Tuning a nanobody against a four helix bundle protein

The target is a four helix bundle protein from the Bacteroidota/Chlorobiota group: MDDRFYTYSFEKLEVWQAARNFKKTIYQITRSFPKEEIFGLTSQIRRSVGSITSNLAEGSGRASDKERAHFTNIAYSSGLETIDHLITAFDLKYVSDEMYVELRIKLDEILNKLNSLYKYQIGRDENLKNLDK

The starting binder is a nanobody: EVQLVESGGGLVQPGGSLRLSCTASGMLLNINSMGWYRQAPGNQRELAATISSAGSTLYADSVKGRFTISRDKNTVYLQMNSLKPEDTAVYYCHLSLTDEDGNWSLYWGQGTQVTVSS

The site is helical, with target K24, T25 and Q28 on one stretch and target D97 to N112 on another, where acidic E98, E102 and E109 lie among hydrophobic M99, V101, L103 and I105. The nanobody meets it with all three binding loops (CDR1 to CDR3) and some framework.

Numbering is sequential along each chain, not by an antibody scheme. Each candidate makes substitutions in the parent sequence, the best binder so far. All structures and outcomes are computed, with nothing measured in a lab.

1. Does A54Y, replacing a CDR2 alanine that grazes target E109, enhance binding? No, it is predicted to reduce binding. The variant has no reliable pose to inspect, though the tyrosine ring may be too bulky here.

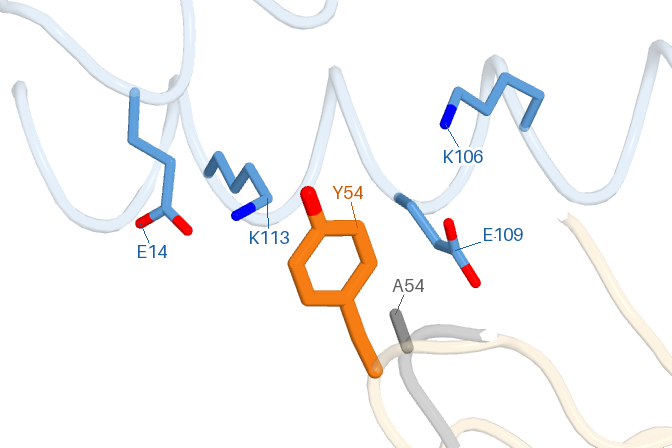
A54Y near target E14, K106, E109 and K113, with the old side chain gray, the new one orange and target residues blue. These views use one predicted model apiece and draw its polar contacts as dashes; the discussion ignores those that don't recur across predictions.

2. In CDR3, W104 hydrogen-bonds to target T25 and rests against T25, M99, E102 and L103. Is W104K likely to hurt the interaction? Yes, it is predicted to hurt badly. The complex becomes uncertain, plausibly because a charged lysine is a poor cover for this partly hydrophobic patch.

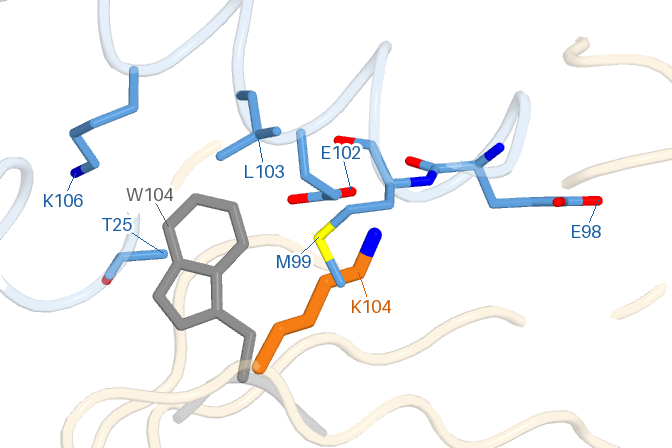
W104K laid onto the parent's pose, with target T25, M99, E102 and L103.

3. Binder A54 lightly touches target E109, while S105 in CDR3 has no steady contact. Does A54G+S105T give better affinity than the parent sequence has? No, predicted affinity is poorer. No dependable pose emerges, and either substitution could be responsible.

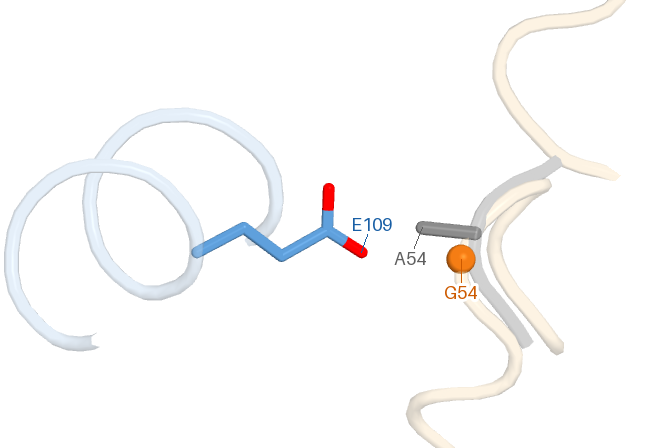
A54G beside target E109.

4. Does A54K, putting a positive charge where alanine brushes target E109, enhance binding? No, modelled binding falls sharply, and the binder cannot be placed with confidence. A nearby acid does not guarantee a salt bridge. Together with the tyrosine result, this suggests that position 54 has little tolerance for large side chains.

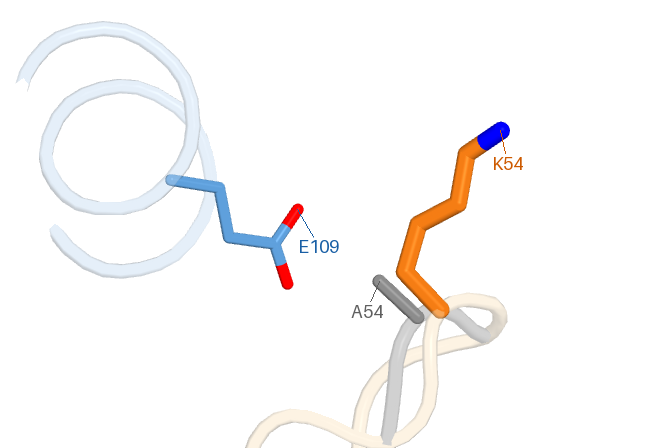
A54K beside target E109.

5. Binder A54 skims target E109, and binder W104 covers target T25, M99, E102 and L103. Is A54G+W104L likely to hurt the interaction? No, it is predicted to help greatly, and this becomes the parent sequence. G54 still only skims the target. L104 keeps the packing against target T25, M99 and E102, giving up L103 and the T25 hydrogen bond, while binder N32 gains a hydrogen bond to target E102. A smaller hydrophobic residue may let the loops settle better, though neither substitution is tested alone.

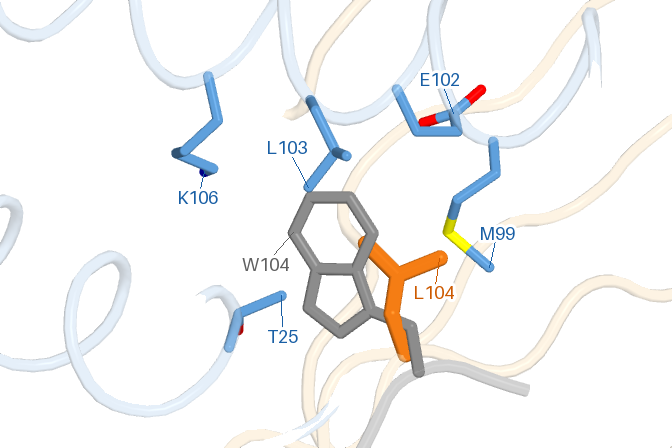
W104L among target T25, M99, E102, L103 and K106.

6. In CDR2, S52 hydrogen-bonds to target E109 and L58 leans on target I105, while L104 in CDR3 meets target T25, M99 and E102. Does S52N+L58M+L104E improve on the parent's affinity? No, predicted affinity is far poorer, with no trustworthy pose. Repulsion between the new glutamate and target E102 is one possible cause, but the CDR2 substitutions may contribute.

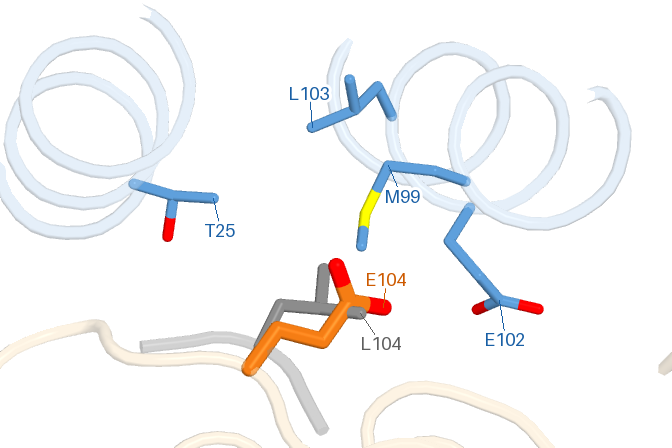
L104E laid onto the parent's pose, with target T25, M99, E102 and L103.

7. Does S56V, replacing a CDR2 serine that rests against target E109, enhance binding? No, predicted binding is about the same, so the parent sequence stays. Valine reaches target I105 as well as E109. Binder S52 also picks up target I105, and binder N32 bonds to the backbone of target E102, but these extra contacts bring no clear benefit.

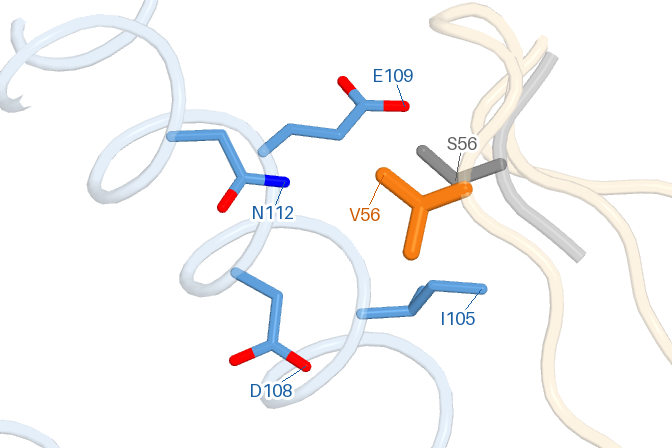
S56V with target I105, D108, E109 and N112.

8. In CDR3, S96 touches and hydrogen-bonds to target E102, the E100 backbone bonds to target K24, and L106 lies against target E98 and M99. Is S96A+E100D+L106F likely to hurt the interaction? No, it is expected to help, and all three enter the parent sequence. A96 keeps its packing without the hydrogen bond, D100 keeps the backbone bond, and F106 extends to target E102. Binder S53 and H94 gain hydrogen bonds to target K106 and E98 respectively, and binder S52 meets target I105, while binder Y37, L58 and L104 lose some packing. The broader ring may cover the helix better, but the credit belongs to the set.

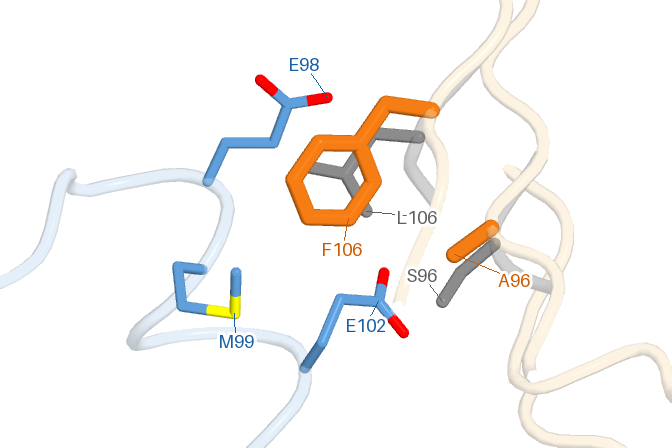
L106F and S96A with target E98, M99 and E102.

9. Does N103Q, lengthening a CDR3 side chain that sits against target Q28, give better affinity than the parent has? No, predicted affinity is about equal, and it is not kept. Glutamine only grazes target Q28, suggesting that this packing matters little.

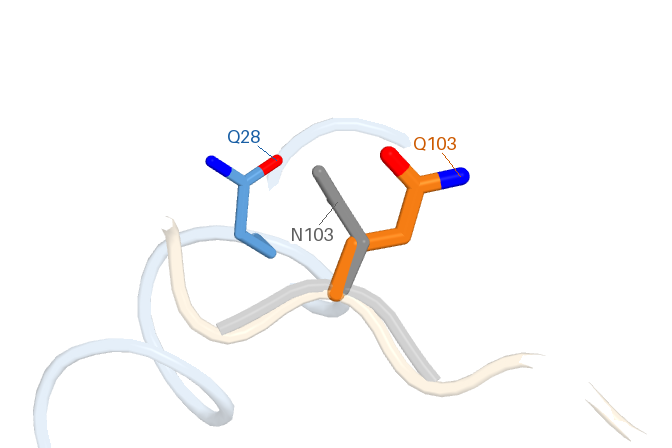
N103Q beside target Q28.

10. In CDR1, S33 hydrogen-bonds to target E102. Does S33T enhance binding? No, computed binding is essentially unaltered, and serine stays. Threonine keeps the bond, presumably through its own hydroxyl. Packing regained by binder Y37 and L58 may offset contacts lost by binder S52, S53 and H94.

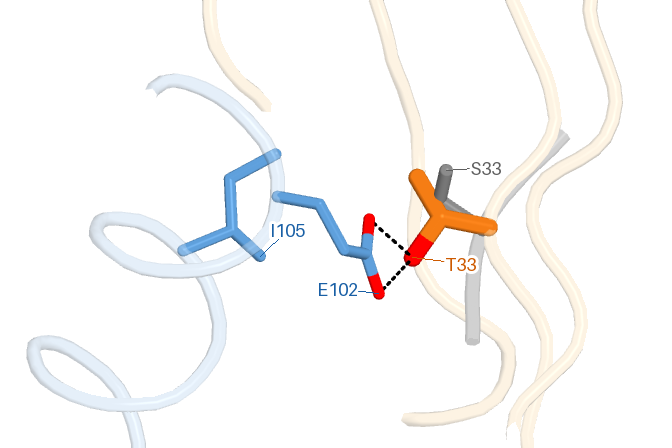
S33T with target E102 and I105.

11. In CDR2, T50 brushes target V101 and I105. In CDR3, H94 touches and hydrogen-bonds to target E98, and N103 rests on target Q28. Is T50L+H94N+N103L likely to hurt the interaction? No, the prediction hardly moves, and the parent stands. All three new side chains make only glancing contact. Compensation may come from binder Y37 meeting target E98, and from binder S56 meeting target I105 and bonding to E109.

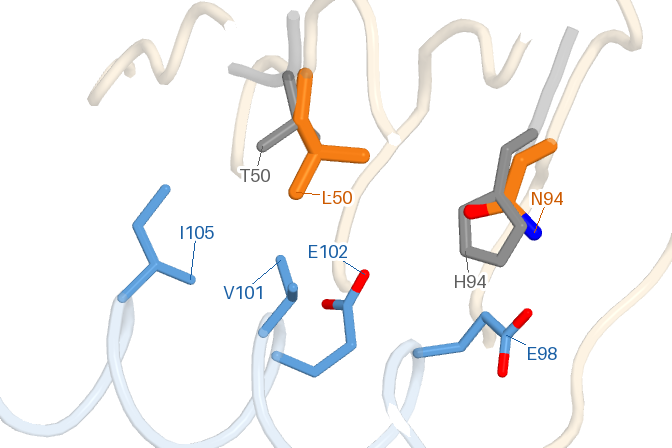
T50L and H94N with target E98, V101, E102 and I105.

12. Binder S33 bonds to target E102, the binder's G102 backbone bonds to target T25, and binder F106 covers target E98, M99 and E102. Does S33Y+G102A+F106V improve on the parent's affinity? No, predicted affinity is far poorer. Without a reliable pose the cause is unclear: tyrosine may crowd the interface, alanine may strain CDR3, or valine may cover too little surface.

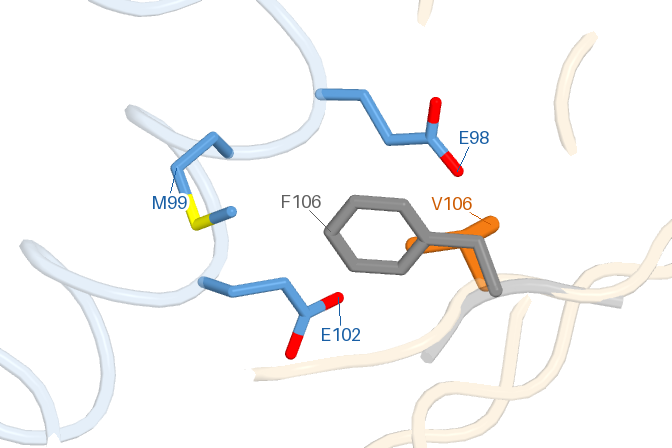
F106V laid onto the parent's pose, with target E98, M99 and E102.

13. Binder S52 touches target I105 and bonds to E109, binder L58 skims target V101 and I105, and binder F106 spans target E98, M99 and E102. Does S52V+L58N+F106L enhance binding? No, it greatly reduces predicted binding. V52 contacts both of serine's partners without the hydrogen bond, N58 grazes target I105, and L106 falls short of target E102. Binder L47 and H94 also lose their hold on target V101 and E98 respectively, so the damage probably spreads across the interface.

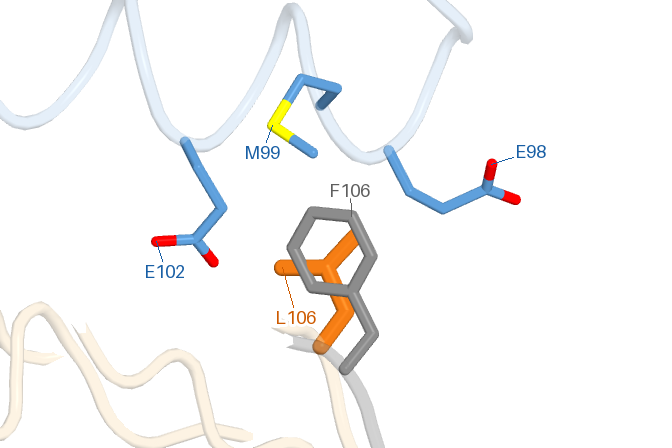
F106L with target E98, M99 and E102.

14. In the current parent, S56 only brushes target I105 and E109. Is S56V likely to hurt the interaction here? No, it is predicted to help, and it joins the parent sequence. Valine nestles against both residues, its branched hydrocarbon plausibly suiting isoleucine and the nonpolar stem of glutamate. The same substitution is neutral in candidate 7, so the intervening CDR3 changes may leave a looser spot for it to fill.

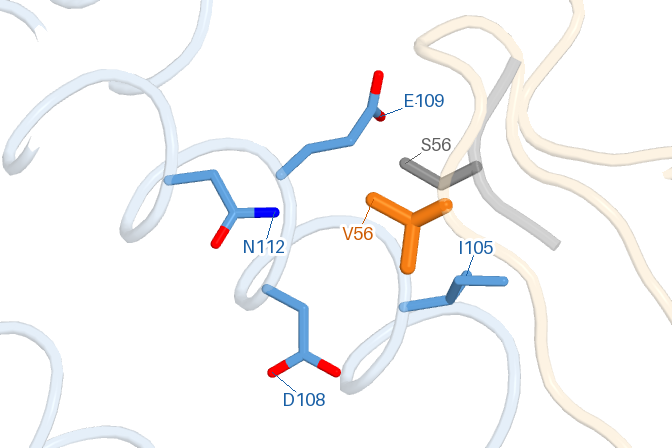
S56V with target I105, D108, E109 and N112.

15. In CDR1, N32 hydrogen-bonds to the side chain and backbone of target E102, while S52 in CDR2 rests on target I105. Does N32D+S52R give better affinity than the parent has? No, predicted affinity is far poorer. D32 forms a salt bridge with target K106 but sits near negative E102, and R52 bridges to target E109 but presses against positive K106. The binder also loses hydrogen bonds from S53 and G54 and some V56 packing. Repulsion and lost contacts probably outweigh the new bridges.

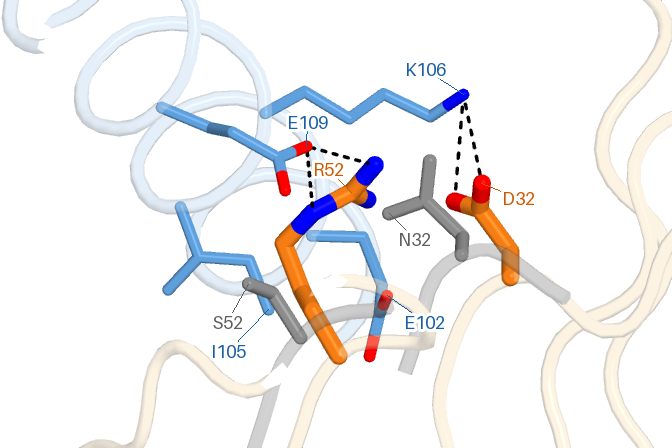
S52R and N32D with target E102, I105, K106 and E109.

16. Binder H94 touches and bonds to target E98, and the binder's G102 backbone bonds to target T25. Does H94N+G102S enhance binding? No, modelled binding drops steeply. N94 has no steady contact, although framework Y37 and R45 now engage target E98. S102 keeps the backbone bond and touches target K24, while binder N32 loses its bond to the target backbone. Since H94N is tolerated in candidate 11, losing the flexible glycine is a reasonable suspect, but the backgrounds differ.

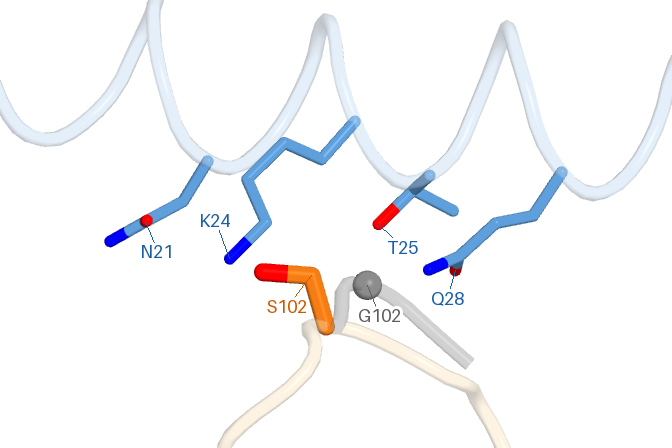
G102S with target N21, K24, T25 and Q28.

The best design is candidate 14, which carries A54G+S56V+S96A+E100D+W104L+L106F and is predicted to bind far better than the start, with a confidently modelled interface: EVQLVESGGGLVQPGGSLRLSCTASGMLLNINSMGWYRQAPGNQRELAATISSGGVTLYADSVKGRFTISRDKNTVYLQMNSLKPEDTAVYYCHLALTDDDGNLSFYWGQGTQVTVSS

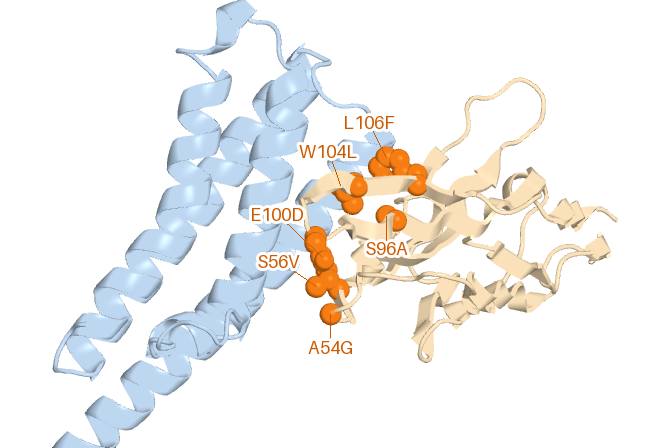
The final complex, with the target pale blue, the binder pale orange and side chains that differ from the start as orange spheres.

For this target, the predictions favor well-sized hydrophobic side chains: binder L104 against target T25 and M99, binder F106 across target E98, M99 and E102, and binder V56 against target I105 and E109. Only the valine's benefit is isolated, and it depends on the surrounding sequence. Framework L47 and W108 add packing on target V101 and E98.

Around these, the predictions favor neutral hydrogen-bonding groups: binder N32 and a serine or threonine at 33 for target E102, binder S53 for target K106, and binder H94 for target E98. The backbone of binder residues 100 to 102 holds target K24, Q28 and T25, while binder position 103 tolerates change. Small residues look safest at binder positions 52, 54 and 102, though the evidence at 52 and 102 comes only from combined substitutions.

The predictions argue against bulk at binder position 54, charge at binder position 104, and new charges near target E102, K106 and E109, where attracting one residue can mean repelling its neighbor.